# Tuning a minibinder against HypA

The target was HypA from Clostridia, a maturation factor that helps deliver nickel to hydrogenases. The site consisted of a helix and the exposed edge of a neighbouring β-strand.

Target sequence: MHELALAQQLLQVVEQTARANRLKNVVEIKIVVGEMMAVVPEALEFSFQVISQNTVAQGAKLVIEEQQALNACPQCQETYPWLEYGYRCPSCSHLGGKIIQGRDFYIDYIEGDEASSDKS

Starting minibinder, 63 residues: VPPMLLRVVGIEARIERLAAPGRPGRLRIHPRVTFEPTDDPDEAARTLRAARRRLRRAFRRLQ

Here is the predicted structure of the unmutated complex.
Amino acid sequence: MHELALAQQLLQVVEQTARANRLKNVVEIKIVVGEMMAVVPEALEFSFQVISQNTVAQGAKLVIEEQQALNACPQCQETYPWLEYGYRCPSCSHLGGKIIQGRDFYIDYIEGDEASSDKS
Amino acid sequence: VPPMLLRVVGIEARIERLAAPGRPGRLRIHPRVTFEPTDDPDEAARTLRAARRRLRRAFRRLQ
């Protein structure tokens, strides 16, 4: 399942980040997902909820922002939406182009409560 | 459809302390880890291991 693999990778980084920063829990995670990744947000949220059980990220709200996929025309330098025009520049009809965003995903932030640094 | 393999292509770590009334000790951490699809399982594993090491070092320096 596509979303399960994404959720597993996300969880690995979330757990390490929480550990490195001594968070006792994670309350919110924001990711930005490129349109070309074809992620179903509800499936990703469900997969993450399942695999994060019994981890520091259990119960965290997963905020998913979709990033538009954009092509850049090498002939006229115009950027244009991949979803509407595919690989054909709407200004000069050049076929091809290079995807400049929207083919990846990234973790924007995780937010959580710091463990007490009491003890002296 | 085969499982998607992901490689790590970027990391830009920073920490933001959210000091709000009634909420001391809340952190917002920006690991800024970026993933792209790949067909190469060795690249996927290697870049993930490297990214985890980089994050560990980066967060030690930020603390």

Binder residues 25 to 35 ran along target residues 105 to 114, pairing backbone to backbone, while the binder's helix lay against the target's helix. All structures and binding effects here were computed, and only experiments could confirm them. Each step was compared with its parent, the best design up to that point.

## Around the paired strands

With M4I+G25N+E36D+L48V adopted in the first step, the target was predicted to be held far more weakly. Binder M4 had rested on target H2 and M37, and binder G25 had hydrogen-bonded to the backbone of target E114. Asparagine might have strained that loop, but the mutant could not be placed reliably, so the cause remained open. The starting design stayed the parent.

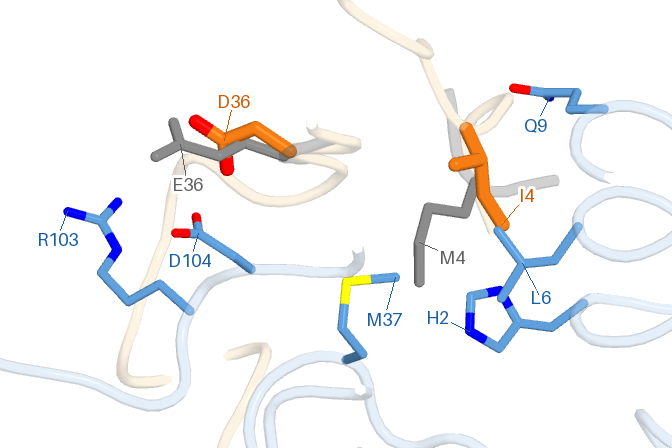
M4I and E36D near target H2, M37 and D104, with old side chains gray, new ones orange and target residues blue. Each close-up shows one of several predicted models, with close polar atoms joined by dashes; the text follows the consensus of the predictions, so the two can differ.

Making L27T+P31I+R53L+L55E sent predicted binding down, and the set was dropped. Binder T27 gained a hydrogen bond to target E114 but gave up leucine's packing on target L23. Binder I31 and E55 reached target T17, and I31 bonded to the backbone of target D108, while binder H30 and R32 lost hydrogen bonds to the target strand. The losses apparently outweighed the gains.

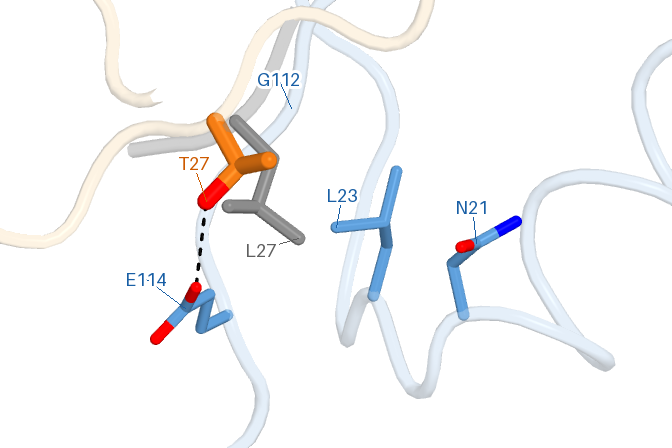
L27T beside target L23, G112 and E114.

H30L+L48N, placed in the parent, left predicted binding about where it was and was not kept. Binder H30 had hydrogen-bonded to target D108 and leaned on Y109, whereas leucine only grazed them. In the binder's helix, N48 gained a hydrogen bond to target Q9. Either these effects cancelled or neither mattered much.

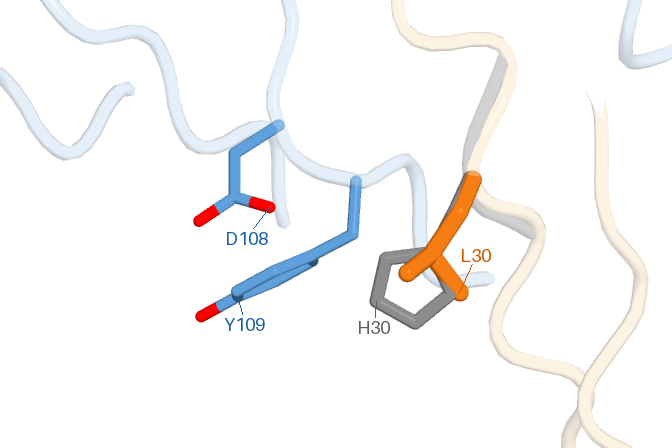
H30L beside target D108 and Y109.

The computed verdict on L18F+R52I was essentially unchanged binding, so the parent stayed. Binder F18 made less contact with target E111 than leucine had. Binder I52 lost a backbone hydrogen bond to target Q16 but still lay against it, suggesting that a nonpolar side chain could stand in for arginine.

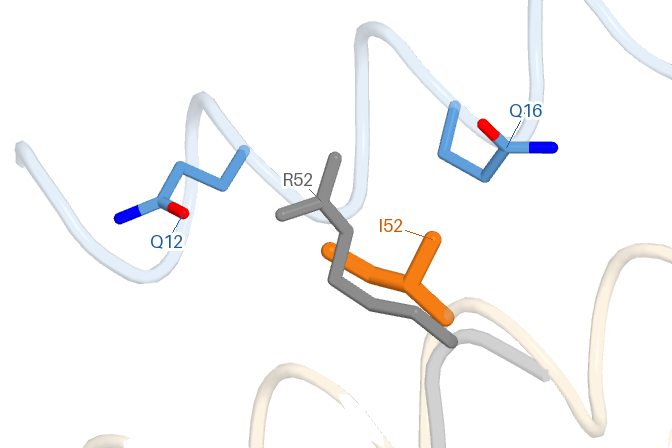
R52I near target Q12 and Q16.

## Between the target's helix and strand

Swapped into the parent, M4L+I29P+P31A+R52A impaired predicted binding and was discarded. No dependable model of the complex emerged. Binder I29 had packed on target T17, N21 and L23 while pairing with the backbone of I110. Proline lacks the amide hydrogen used in strand pairing, making I29P a plausible but unproven cause.

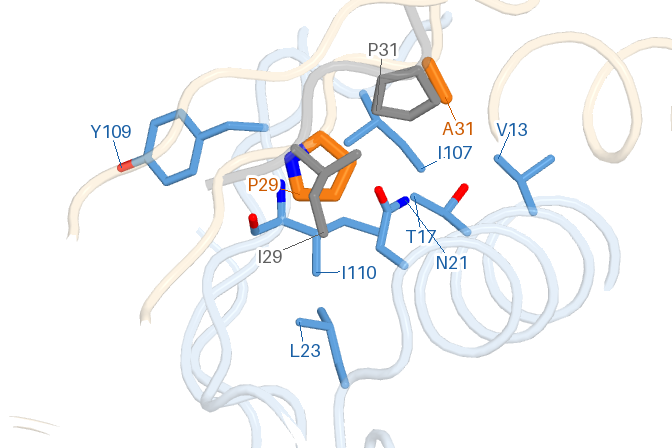
I29P and P31A near target T17, L23, I107 and I110.

Upon P31G+F59L, the complex was predicted to form far less readily, and the parent stood. Binder P31 had touched target I107, and binder F59 had covered target T17, A20 and N21. Both replacements removed nonpolar surface, and glycine could also have loosened the loop, though no trustworthy structure was available to check this.

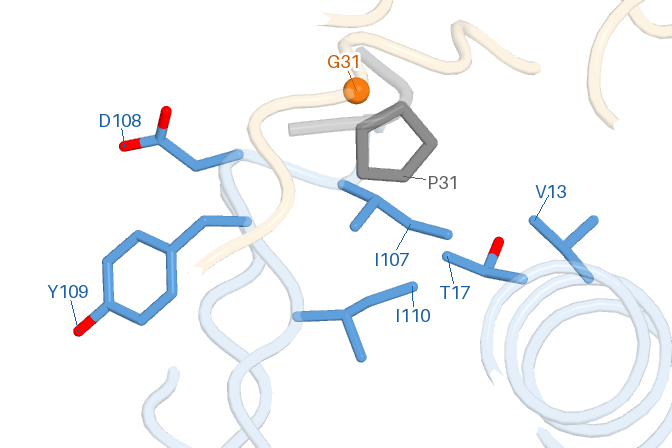
P31G near target T17, I107 and I110.

With I29Q+V33L, the target was expected to be held far more weakly, so neither mutation was retained. The binder's position became uncertain. Glutamine put a polar amide where binder I29 had met target L23, and leucine might have crowded the spot where binder V33 had met target V13.

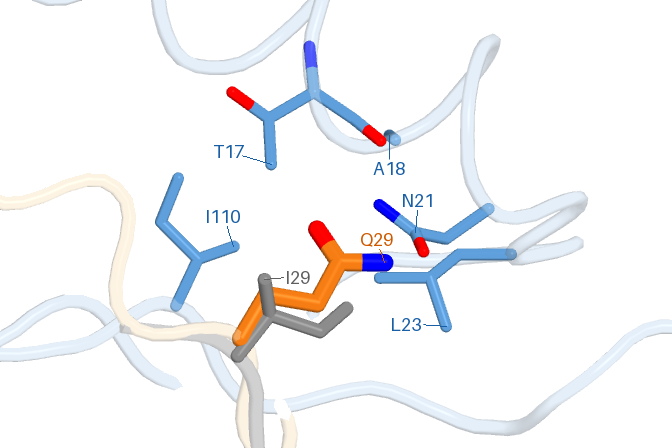
I29Q near target T17, N21 and L23.

Making M4Y+P31M raised predicted binding, and this design became the parent. Binder Y4 left methionine's contacts with target H2 and M37 and only brushed Q9. Binder M31 reached target T17, I107 and I110 and formed a backbone hydrogen bond with D108, although binder H30 lost its bonds to that residue. A long, flexible, nonpolar side chain seemed well suited to the space between helix and strand, but its contribution was not isolated.

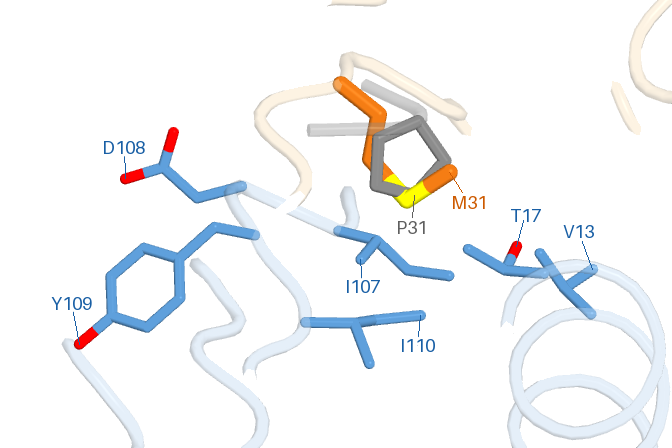
P31M among target T17, I107, D108 and I110.

M31A+F59Y shifted predicted binding unfavorably and was set aside. Binder Y59 kept the ring's packing and added a hydrogen bond to target T17. Binder A31, however, scarcely reached target T17 or I107 and lost the backbone bond to D108, supporting the idea that position 31 needed length.

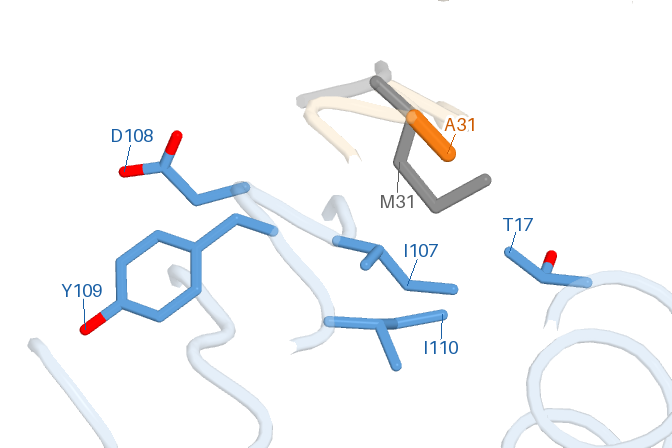
M31A near target T17, I107 and I110.

## The rim and the central loop

The computed verdict on L6E+Q63V was reduced binding, leaving the parent in place. Binder L6 had packed on target L6 and Q9 and made a backbone hydrogen bond to Q9. Glutamate held no lasting contact, perhaps because a charge suited this partly nonpolar surface poorly. At the binder's C-terminus, V63 lost glutamine's faint contact with target N21.

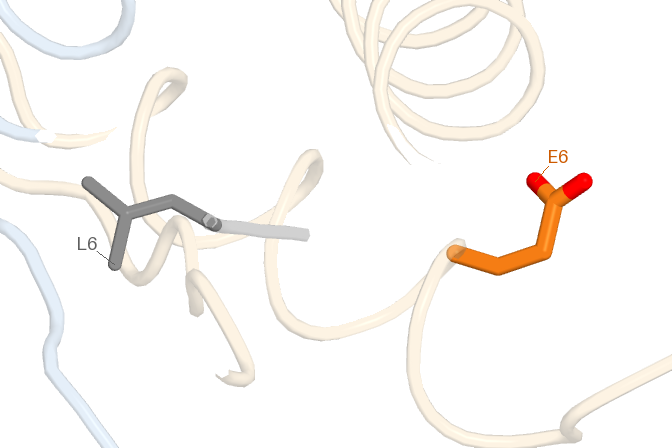
L6E, with the old binder overlaid on the new pose and no target residue close enough to draw.

Swapped in, H30Y+L55E severely impaired predicted binding and was rejected. The model gave no reliable arrangement. Binder H30 had rested on target Y109, where tyrosine might have been too bulky. Binder L55 had lain near target V13, an unpromising neighbour for a charge, and L55E had also been part of the weaker design in the second step.

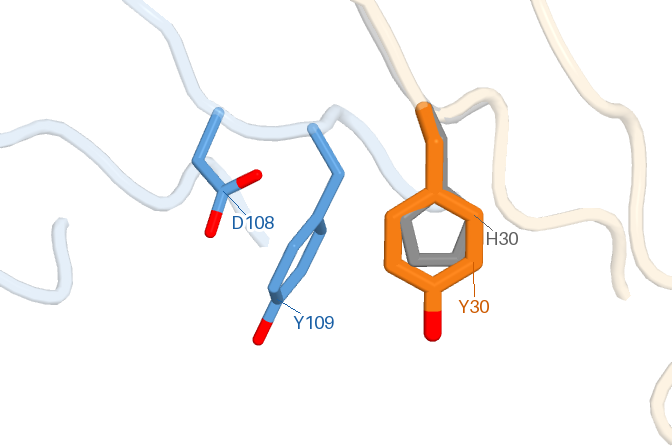
H30Y beside target D108 and Y109.

Upon M31N+L48Y, the complex was predicted to form far less readily, again without a credible structure, and the parent remained. Asparagine offered a short polar group where binder M31 had met target I107 and I110. A large ring replacing binder L48, which had packed on target Q12, might also have interfered.

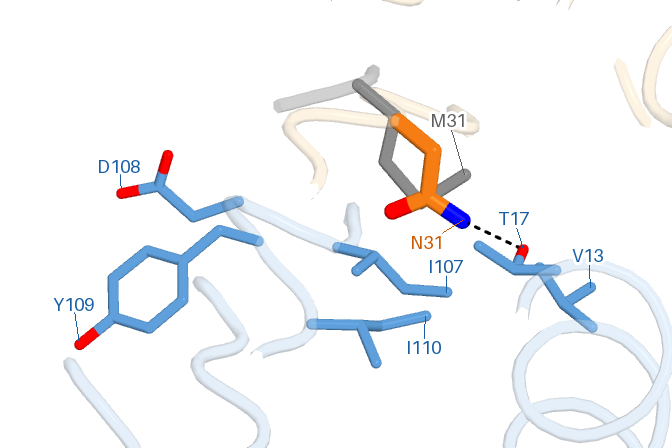
M31N near target T17, I107 and I110.

## The strand's outer face and the helices

With T34V+R52L adopted, the target was predicted to be held more tightly, and both were carried forward. Binder V34 kept threonine's contacts with target D104 and Y106, with a methyl replacing the hydroxyl. Binder L52 gave up a hydrogen bond to target Q16 but packed on both Q16 and V13. Better nonpolar matching was a plausible reason, although binder Y4 also settled onto target A5 and L6 as binder L6 withdrew.

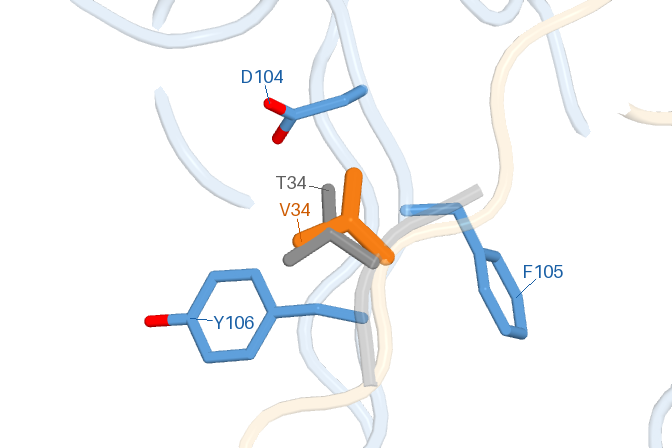
T34V beside target D104, F105 and Y106.

Making I11D+R56N raised predicted binding and gave a new parent. Binder position 11 had no stable target contact before or after, and binder N56, like the arginine, only skimmed target Q16, now along with A20. Salt bridges appeared from binder R28 to target E28 and from binder R32 to target D108, but the mutated residues' own contacts did not explain the gain.

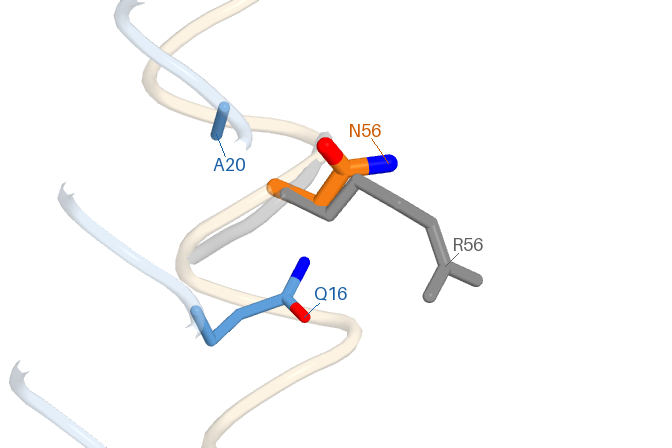
R56N near target Q16 and A20.

R28A+V34S+F35W+L48I, placed in that parent, shifted predicted binding unfavorably and was not kept. Binder A28 lost salt bridges to target E28 and E111 and packing on Y109, while binder S34 loosened its contact with target Y106. Binder W35 added a hydrogen bond to target Q9, and binder I48 moved from target Q12 to Q9. Trimming the strand's side chains may have cost more than the larger ring supplied.

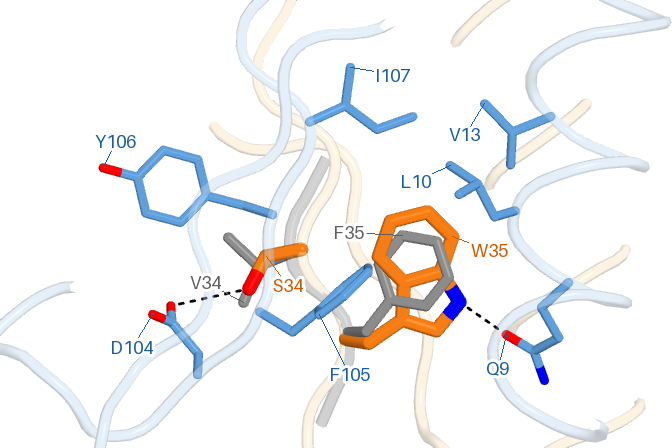
F35W and V34S near target Q9, L10, F105 and Y106.

The computed verdict on I15K+R23S+R28W+I29M was improved binding, and all were carried forward. Binder K15 hydrogen-bonded to target N21, which isoleucine had only grazed, and binder position 23 stayed out of contact. Binder M29 kept its backbone pairing and extended its packing to target L23 and I110. Binder W28 lost the salt bridges but, unlike alanine, still covered target Y109, suggesting that charge was dispensable there.

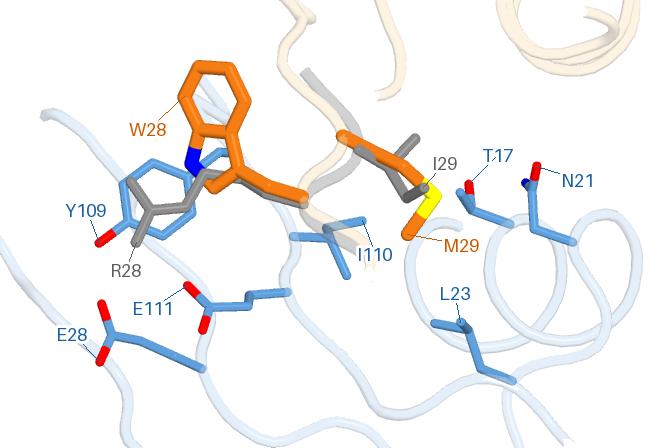
I29M and R28W near target L23, E28, Y109, I110 and E111.

## Around the start of the target helix

Swapped into the parent, Y4W+K15I sharply impaired predicted binding and was dropped. Binder Y4 had lain on target A5, L6 and Q9, whereas tryptophan lay on H2, L6, M37 and V39. Binder F35 lost contact with target Q9 and L10, possibly because the larger ring shifted the binder. Restoring binder I15 also removed the hydrogen bond to target N21.

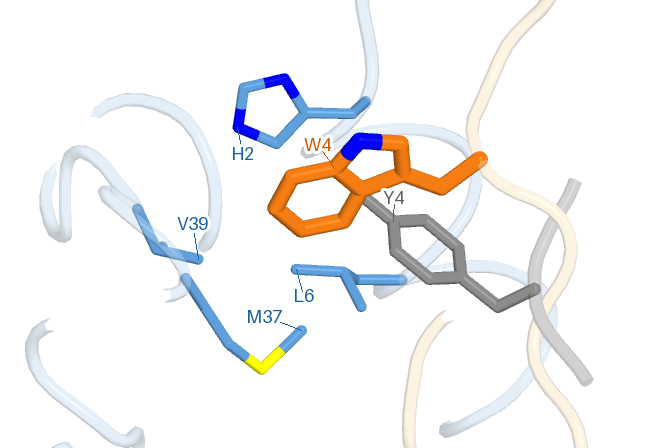
Y4W near target H2, L6, M37 and V39, with the old binder overlaid on the new pose.

Upon F35Y+L52S, the complex was predicted to form far less readily, and the parent was retained. Binder Y35 kept phenylalanine's contacts and hydrogen-bonded to the backbone of target Q9. Binder S52 exchanged packing on target Q16 for a hydrogen bond. These bonds may not have repaid the cost of stripping water from the hydroxyls, particularly beside target L10, F105 and I107.

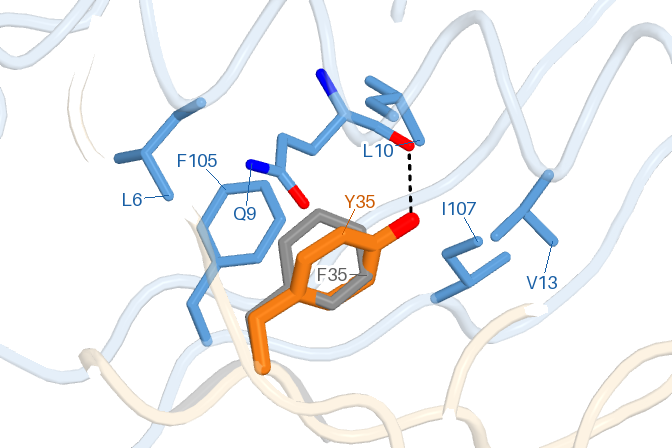
F35Y among target Q9, L10, F105 and I107.

With L6S+R17A, the target was expected to be held more weakly, so these were left out. Binder S6 replaced packing on target Q9 with a hydrogen bond, and binder A17 lost the salt bridge to target E114. Binder M29 also slipped off target T17. Any of these changes could have contributed.

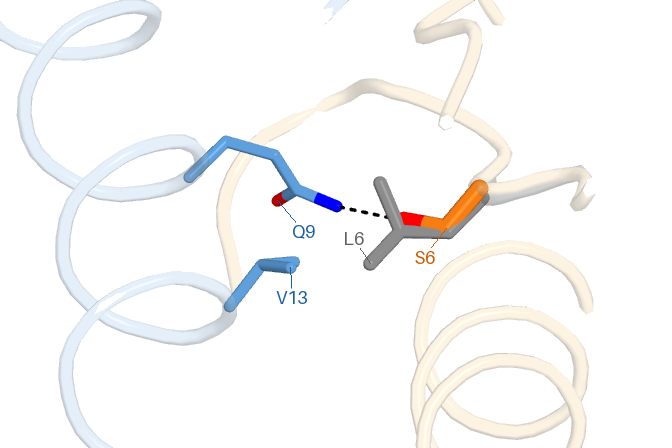
L6S near target Q9 and V13.

## What HypA wants from a binder

The best design came from the sixteenth step and combined M4Y, I11D, I15K, R23S, R28W, I29M, P31M, T34V, R52L and R56N. Its interface was modelled with confidence, and its predicted binding was far better than the start's.

Final sequence: VPPYLLRVVGDEARKERLAAPGSPGRLWMHMRVVFEPTDDPDEAARTLRAALRRLNRAFRRLQ

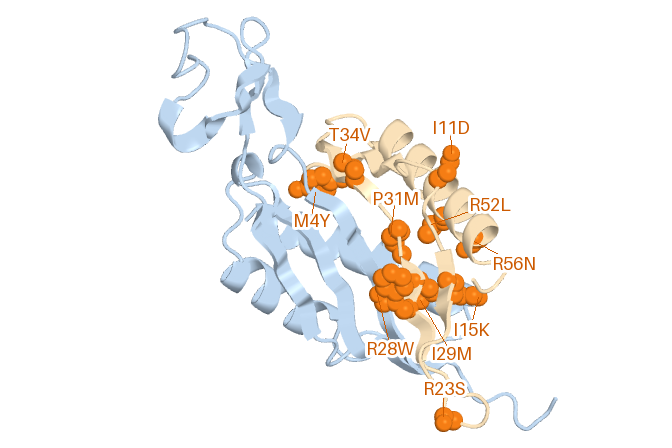
The final complex, with the target pale blue, the binder pale orange and side chains that differ from the start as orange spheres.

Because mutations came in groups, preferences at single positions remained inferences. The predictions favored continuous backbone pairing, from binder positions 25, 27, 29, 31, 33 and 35 to target E114, G112, I110, D108, I107 and F105. They also favored nonpolar filling between the target's strand and helix: methionines at binder 29 and 31 against target L23, I107 and I110, and phenylalanine at binder 35 against target L10 and F105.

Around that core, the preferred binder had W28 and V34 on target Y109 and Y106, L52 and F59 on target Q16 and T17, and Y4 by target A5, L6 and Q9. Polar contacts fitted at the margins, with binder K15 reaching target N21 and binder R17 and R26 meeting acidic target E114, E111 and D113.

The predictions argued against designs with proline or glutamine at binder 29, small or polar residues at 31, glutamate at 55, or tryptophan at 4. Designs that traded nonpolar packing for a side-chain hydrogen bond, as at binder 6, 27 and 52, were also predicted to bind more weakly.